The target is an HPr family phosphocarrier protein from a Lachnospiraceae bacterium. Its binding site is mostly helical, taking in one stretch from Asp15 to Cys27 and another from Asn43 to Cys54, with a loop at Lys45 and Ser46.Target sequence: MLKKTVTIGMANGLDANEIAVLVQKSCKYSASVHLQIGTKKVNAKSIMGMLNICEAKGTEITLICDGSDEEKALNDIAAYIESGK

The starting design is a 92-residue helical minibinder: MSKEKKELEKEIKKYENIDASEFSRRAKKLGIEKSFTKMLKQLAYYGELIKSGNMSKKAMKDFMKTMRKFHKAELKVKAKVKKLEKKEKLKQ

Co-folded model of the target and the binder:
């Protein structure tokens, strides 16, 4: 299991487009992927679970990856959140 | 409080613990990843309307219909992949 605190770097934060892409990216990996935002922990592979996330650029969130490809998942997803690429 | 809003909240809760990882894997196997991503974007758009409080009765009904369509598509894709995997096994 790997954890990393990331700062949202996307211009519009986690809007609808970024949430959909984030779910898609998370689904590529075997590892579980969760976002922790304050006391809430959300499955990043669940579009319905992600619907209430509305975090602005500059917000810190914790990315949690656990599985066989956890390192690849963490690196790819963290880079996306921090840069929007 | 509208009746539609309460129904929508129940429908969202019904699906909130279902992740899309197997649907995604199967969509890749069938070459329909763009359709999968398009459906995710449609659902995320409704999430934005909920958060903003700008969801009409019609939009709430359409969102519930879209969630059901997503689930039906998942079942269809699952069945298609099962058939392909059985066929691949028989080629050995």
């Amino acid at each position: 299991m790997l954890k990393k605190t990331v700062t949202i770097g996307m211009a519009n934060g986690l809007d609808a487009n970024e949430i959909a892409v984030l779910v898609q990216k998370s689904c590529k990996y075997s590892a579980s992927v969760h976002l922790q935002i304050g006391t809430k922990k959300v499955n990043a592979k669940s579009i319905m679970g992600m619907l209430n996330i509305c975090e602005a650029k500059g917000t810190e969130i914790t990315l949690i990856c656990d599985g066989s490809d956890e390192e690849k998942a963490l690196n790819d997803i963290a880079a996306y959140i921090e840069s929007g690429k | 409080m509208s009746k539609e809003k309460k129904e929508l909240e129940k429908e969202i809760k019904k699906y909130e613990n279902i992740d899309a990882s197997e649907f995604s894997r199967r969509a890749k196997k069938l070459g329909i990843e763009k359709s999968f991503t398009k459906m995710l974007k449609q659902l995320a758009y409704y999430g934005e309307l909920i958060k903003s409080g700008n969801m009409s009765k019609k939009a709430m009904k359409d969102f519930m219909k879209t969630m059901r369509k997503f689930h039906k598509a998942e079942l269809k894709v699952k069945a298609k992949v099962k058939k392909l995997e059985k066929k691949e096994k028989l080629k050995q």

Every structure and binding effect here is a model's presumably reasonable estimate, and none has been measured. Each variant is built on the best design so far, called the current lead, and compared with it. All swaps are in the binder.

## Variant 1: positions 20 and 37

Does binding get worse or better with proline in place of Ala20 and serine in place of Thr37?

Prediction: Much worse, most likely. The model cannot place this variant reliably on the target. In the starting design, binder Ala20 makes a backbone hydrogen bond with target Lys45, while binder Thr37 hydrogen-bonds to target Gln24 and rests against it. Proline has no backbone NH to donate, and serine lacks threonine's methyl group, so either swap could be responsible. The starting design remains the current lead.

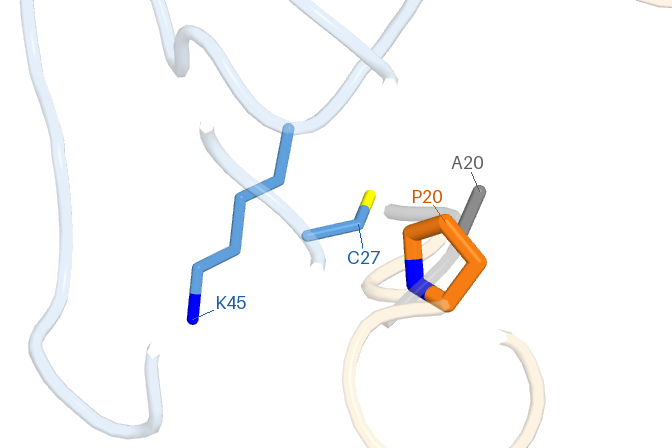
Proline in place of binder Ala20, with target Cys27 and Lys45; in the close-ups the old side chain is gray, the new one orange and target residues blue. These views use one predicted model apiece and draw its polar contacts as dashes; the text goes by what most predictions agree on, which may be fewer bonds.

## Variant 2: positions 19 and 45

Could leucine in place of Asp19 and phenylalanine in place of Tyr45 give the binder a tighter hold?

Prediction: No, a far looser hold. No dependable binding arrangement emerges. Binder Asp19 lies in a loop against target Lys45 and Ser46, polar surroundings that plausibly suit a carboxylate better than a hydrocarbon. Binder Tyr45 only grazes target Ala16, although the loss of its hydroxyl may also matter. Neither swap is kept.

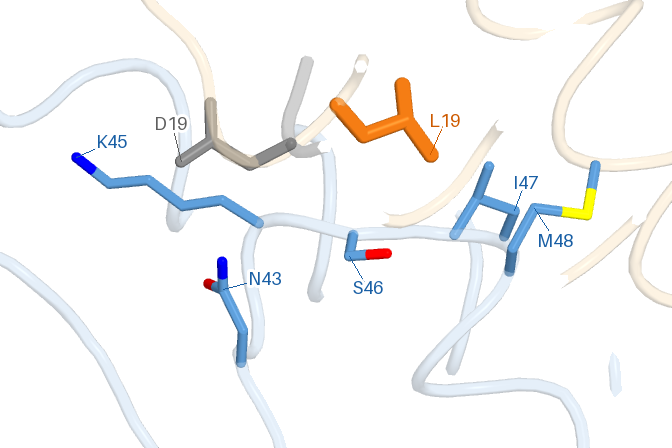
Leucine in place of binder Asp19, laid onto the earlier design's pose, near target Asn43, Lys45 and Ser46.

## Variant 3: positions 18 and 37

With phenylalanine in place of Ile18 and leucine in place of Thr37, is this a better binder, a worse one or an equivalent one?

Prediction: Better binder. Leu37 gives up threonine's hydrogen bond to target Gln24 but now lies across target Ala20, Val21 and Gln24, a largely nonpolar patch suited to its hydrocarbon side chain. Phe18 makes a backbone hydrogen bond to target Ser46, which isoleucine only brushed.

Nearby, binder Glu33 gains a backbone hydrogen bond to target Gln24, binder Phe36 settles against that same glutamine, and binder Leu40 reaches target Ala20. Binder Lys51 loses its packing against target Asn52. The credit cannot be divided between the swaps, and both enter the current lead.

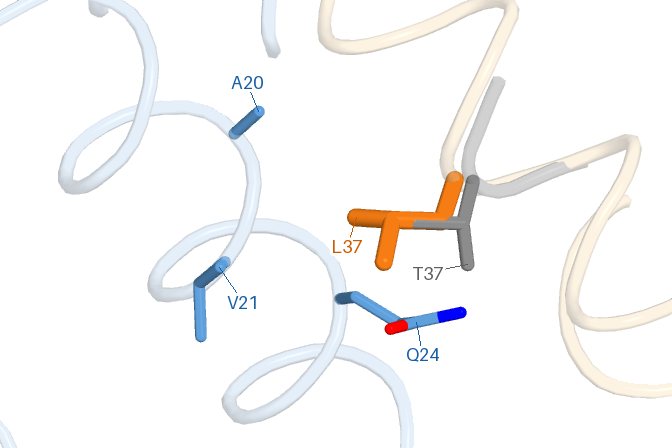
Leucine in place of binder Thr37, with target Ala20, Val21 and Gln24.

## Variant 4: positions 20 and 44

What is the consequence for target engagement of leucine in place of Ala20 and proline in place of Ala44?

Prediction: Probably much weaker engagement. The model finds no convincing complex. Binder Ala20 sits backbone to backbone with target Lys45, where there may be little room for anything else. Binder Ala44 touches target Ala16 from within the third helix, which proline is liable to kink. Either could explain the result, and both alanines stay.

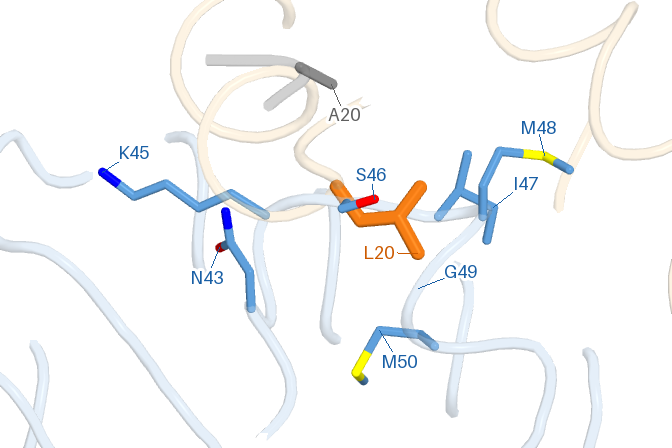
Leucine in place of binder Ala20, laid onto the earlier design's pose, near target Asn43 and Lys45 through Met50.

## Variant 5: position 21

Does phenylalanine in place of Ser21 compromise recognition of the target?

Prediction: Yes, recognition is severely compromised. This swap alone leaves the binder without a reliable position on the target. Binder Ser21 has only glancing contact with target Cys27 and Lys45, so lost packing hardly explains it. A small polar residue may suit the local structure next to binder Ala20 and its backbone hydrogen bond. Serine stays.

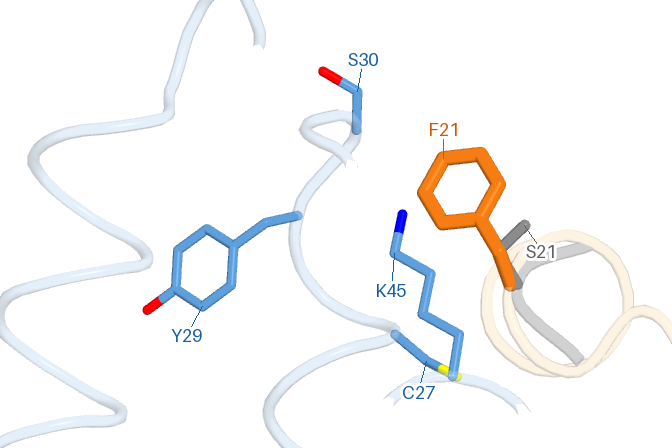
Phenylalanine in place of binder Ser21, with target Cys27, Tyr29, Ser30 and Lys45.

## Variant 6: position 48

Does binding get worse or better with leucine in place of Glu48?

Prediction: Better, most likely. Binder Glu48 touches target Ala16 and hydrogen-bonds to its backbone. Leucine gives up that bond but nestles among target Asp15, Ala16, Ile19, Leu51 and Cys54. This mostly hydrophobic pocket seems to favor a branched hydrocarbon, and the swap also removes a negative charge near target Asp15.

The neighbors adjust too. Binder Lys41 now packs against target Asn17 instead of hydrogen-bonding to it, and binder Lys51 moves its hydrogen bond from the backbone of target Leu51 to target Asn52. Leu48 joins the current lead.

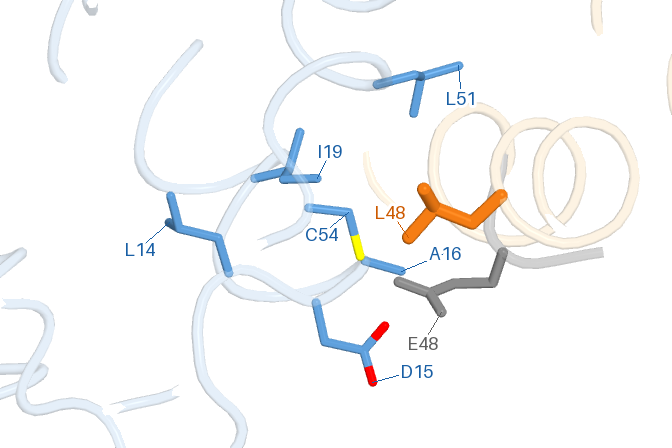
Leucine in place of binder Glu48, with target Asp15, Ala16, Ile19, Leu51 and Cys54.

## Variant 7: positions 24 and 43

Could alanine in place of Ser24 and isoleucine in place of Leu43 tighten the binder's hold?

Prediction: Yes, a tighter hold. The partners are the same as before: binder position 24 meets target Cys27, and position 43 meets target Ile47, so the contacts do not explain the gain. Alanine favors a helix and may better match the weakly polar cysteine, while isoleucine may fit its partner more snugly. Both swaps are carried forward.

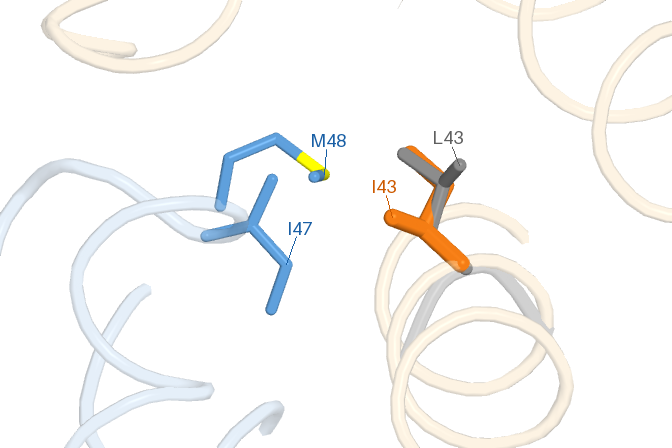
Isoleucine in place of binder Leu43, with target Ile47 and Met48.

## Variant 8: positions 40 and 48

Is the binder better, worse or equivalent with phenylalanine in place of both Leu40 and Leu48?

Prediction: Much worse binder. Phe40 keeps target Val23 and Ile47 but loses leucine's contacts with target Ala20 and Gln24. Phe48 keeps only target Cys54, losing target Asp15, Ala16 and Leu51. Binder Lys41 regains its hydrogen bond to target Asn17, evidently too little to compensate. Though the rings are larger, they touch less of the target, suggesting that shape matters as well as hydrophobicity. Both leucines stay.

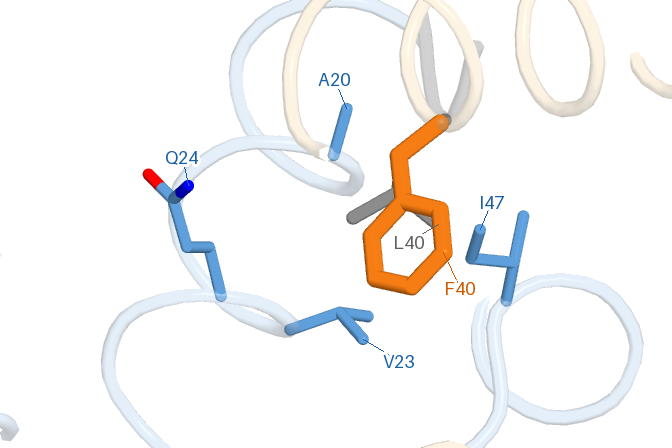
Phenylalanine in place of binder Leu40, with target Ala20, Val23, Gln24 and Ile47.

## Variant 9: positions 21 and 37

How does target engagement respond to alanine in place of Ser21 and tyrosine in place of Leu37?

Prediction: Probably much weaker engagement. Ala21 skims target Cys27 and Lys45 as serine does, and Tyr37 covers the same target Ala20, Val21 and Gln24 as leucine. Binder Ala44 even gains target Ile19.

The losses appear in the binder's loop, where Glu16 and Phe18 lose backbone hydrogen bonds to target Ser46, and Asp19 loses its hydrogen bond to target Asn43. Removing the serine hydroxyl may unsettle the loop, or the bulky tyrosine may shift the binder. The current lead is unchanged.

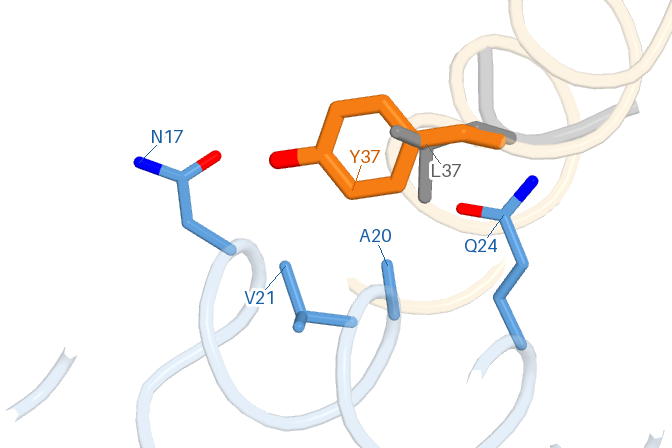
Tyrosine in place of binder Leu37, with target Asn17, Ala20, Val21 and Gln24.

## Variant 10: positions 12 and 66

Do lysine in place of Ile12 and alanine in place of Thr66 compromise recognition?

Prediction: No, recognition improves. Lys12 lies against target Met48 as isoleucine does, presumably using the hydrocarbon part of its side chain. Neither residue at position 66 has lasting contact with the target, but nearby binder Phe63 gains packing against target Leu51. Alanine may steady the fourth helix, though its effect cannot be separated from lysine's. Both swaps enter the current lead.

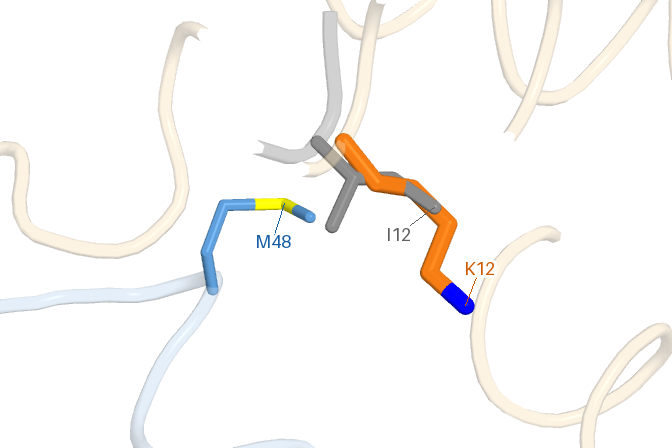
Lysine in place of binder Ile12, with target Met48.

## Variant 11: positions 19 and 36

Does binding get worse or better with isoleucine in place of Asp19 and proline in place of Phe36?

Prediction: Much worse, most likely. The model cannot settle on a bound arrangement. In the current lead, binder Asp19 hydrogen-bonds to target Asn43 and rests on target Lys45, and binder Phe36 leans on target Gln24. Isoleucine's side chain cannot form that bond, while proline removes the aromatic ring and may distort the third helix. Neither swap is kept.

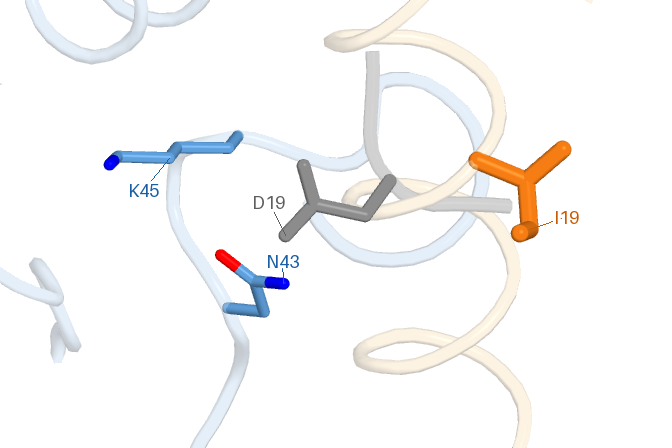
Isoleucine in place of binder Asp19, laid onto the earlier design's pose, with target Asn43 and Lys45.

## Variant 12: positions 19 and 36

Could lysine in place of Asp19 and leucine in place of Phe36 give a tighter hold?

Prediction: No, a far looser hold. Again there is no trustworthy complex, even without proline. Lysine brings a positive charge toward target Lys45, and leucine offers target Gln24 less surface than phenylalanine. Hydrophobic and positive replacements for binder Asp19 have both fared badly, which suggests that its short, acidic side chain matters, although each came with a second swap. The current lead stands.

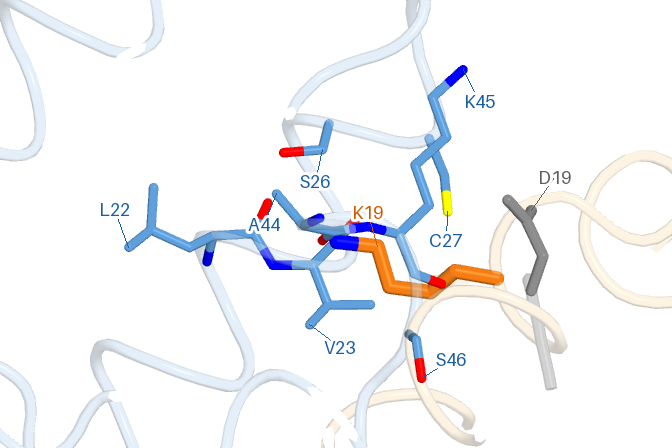
Lysine in place of binder Asp19, laid onto the earlier design's pose, near target Cys27, Ala44, Lys45 and Ser46.

## Variant 13: positions 15 and 37

Do tryptophan in place of Tyr15 and glutamine in place of Leu37 make a better, worse or equivalent binder?

Prediction: Worse binder. Trp15, like tyrosine, scarcely reaches target Met48. Gln37 hydrogen-bonds to target Gln24 and packs against it, but abandons target Ala20 and Val21. Elsewhere, binder Leu48 picks up target Ile19 and binder Lys41 loses target Asn17. This roughly reverses the trade at position 37 in variant 3, suggesting that covering the nonpolar patch is worth more than the hydrogen bond. Both swaps are dropped.

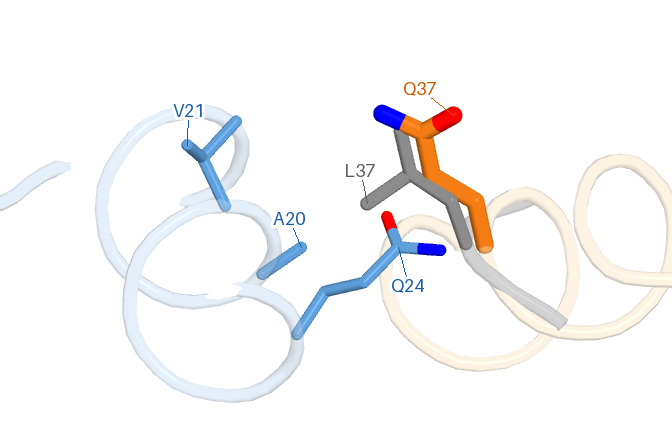
Glutamine in place of binder Leu37, with target Ala20, Val21 and Gln24.

## Variant 14: position 74

What does tyrosine in place of Glu74 do to target engagement?

Prediction: Probably weaker engagement. Neither side chain stays in touch with the target, so the contacts offer no explanation. Glutamate may help support the binder's lysine-rich fourth helix through charge pairing. Glu74 is retained.

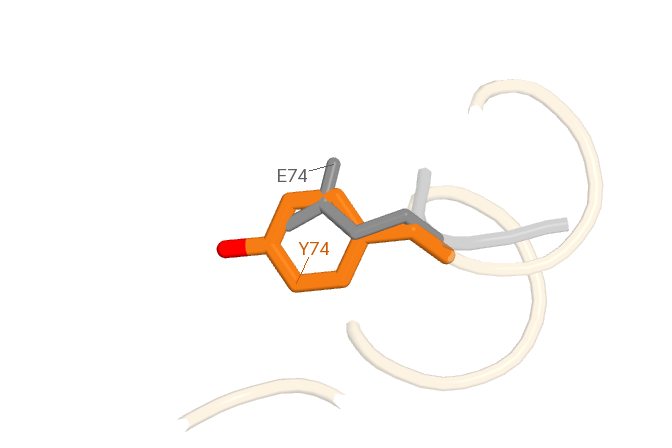
Tyrosine in place of binder Glu74, with no target residue close enough to draw.

## Variant 15: position 77

Does aspartate in place of Val77 compromise recognition?

Prediction: Yes, recognition is severely compromised. Position 77 has no regular target partner before or after, and binder Leu48 actually gains contact with target Ile19. The cause may lie within the binder, since aspartate is a poor helix former and would be costly to bury if valine faces the core. Valine stays.

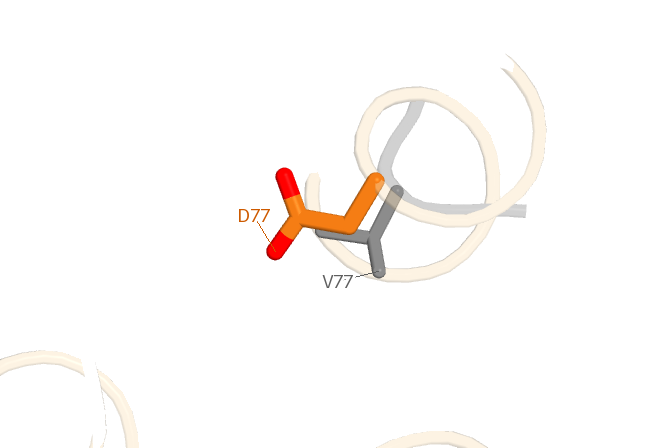
Aspartate in place of binder Val77, with no target residue close enough to draw.

## Variant 16: position 73

Does binding get worse or better with serine in place of Ala73?

Prediction: Most likely neither. Both residues are small, and neither makes sustained contact with the target. The fourth helix appears to tolerate a hydroxyl here. With nothing gained, the current lead keeps alanine.

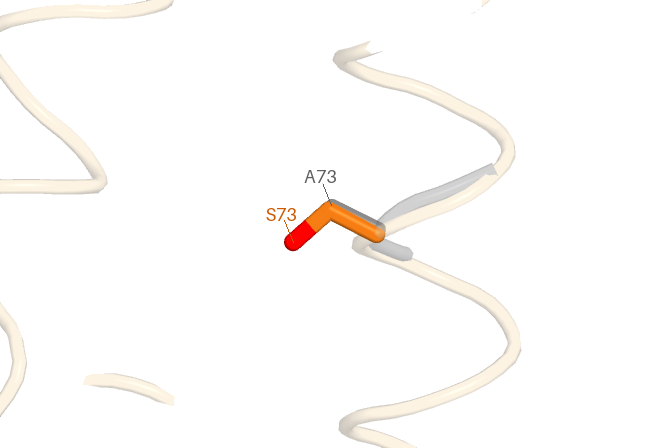
Serine in place of binder Ala73, with no target residue close enough to draw.

## Variant 17: positions 12 and 21

Could isoleucine in place of Lys12 and glutamate in place of Ser21 tighten the hold?

Prediction: No, a far looser hold. Ile12, the original residue, still meets target Met48. Glu21 packs against target Lys45 and forms a salt bridge with it, and binder Leu48 gains target Ile19. However, binder Asp19 loses both its packing on target Lys45 and its hydrogen bond to target Asn43, and binder Phe18 loses its backbone bond to target Ser46.

As in variant 9, replacing Ser21 coincides with the loop's hydrogen bonds coming undone, though the swap at position 12 may share the blame. Neither swap is kept.

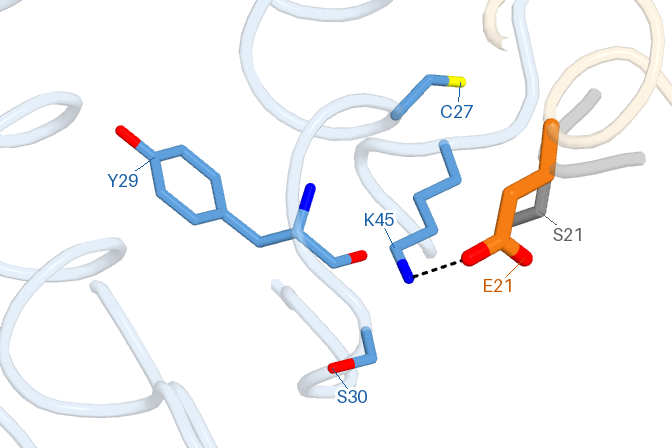
Glutamate in place of binder Ser21, with target Cys27, Tyr29, Ser30 and Lys45.

## Variant 18: position 80

Is the binder better, worse or equivalent with glutamate in place of Lys80?

Prediction: Much worse binder. Neither residue has a consistent target contact, and binder Leu48's added contact with target Ile19 does not explain the decline. Reversing the charge may disturb electrostatic interactions that support the fourth helix. Lysine stays.

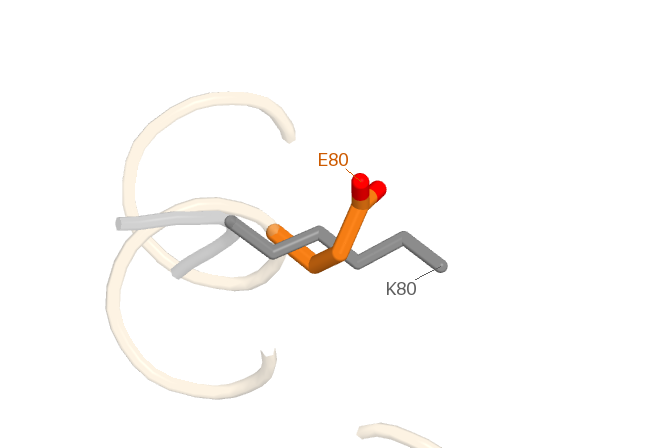
Glutamate in place of binder Lys80, with no target residue close enough to draw.

## The best design and what the target wants

Variant 10 is the best design overall. It carries Lys12, Phe18, Ala24, Leu37, Ile43, Leu48 and Ala66, has a confidently modelled interface, and is predicted to bind far better than the starting design.

Final sequence: MSKEKKELEKEKKKYENFDASEFARRAKKLGIEKSFLKMLKQIAYYGLLIKSGNMSKKAMKDFMKAMRKFHKAELKVKAKVKKLEKKEKLKQ

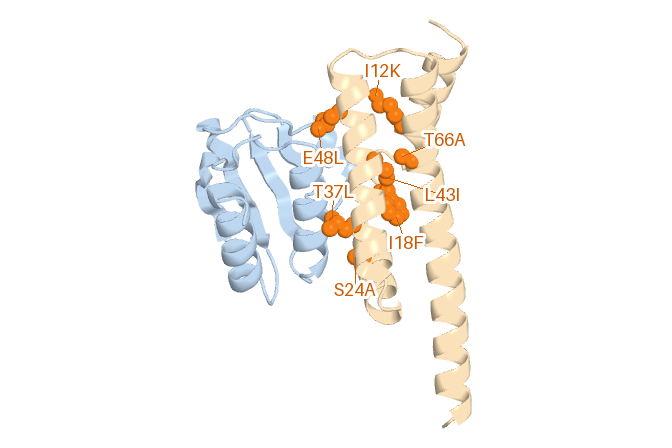
The whole final complex, with the target pale blue, the binder pale orange and the side chains that differ from the start as orange spheres.

The predictions favor aliphatic side chains along the binder's third helix. Leu37 covers target Ala20, Val21 and Gln24, Leu40 spans target Ala20, Val23, Gln24 and Ile47, and Ile43 meets target Ile47. Leu48 sits among target Asp15, Ala16, Leu51 and Cys54, and is the only favorable swap tested alone. Small alanines at binder positions 24 and 44 face target Cys27 and Ala16. Binder Phe36 rests on target Gln24, while binder Lys12, Phe63 and Met67 gather around target Met48.

At the target's loop, the predictions favor preserving a precise polar fit. Binder Phe18 and Ala20 make backbone hydrogen bonds with target Ser46 and Lys45, and binder Asp19 bonds to target Asn43. Binder Ser21 is best left beside them, since every variant replacing it is predicted to bind far worse, even one that gains a salt bridge.

The predictions argue against proline in the contacting helices, aromatic rings at binder positions 37, 40 and 48, and trading nonpolar packing for a hydrogen bond, although most of this evidence comes from paired swaps. They also urge care away from the interface, where single swaps at binder positions 74, 77 and 80 each weaken predicted binding.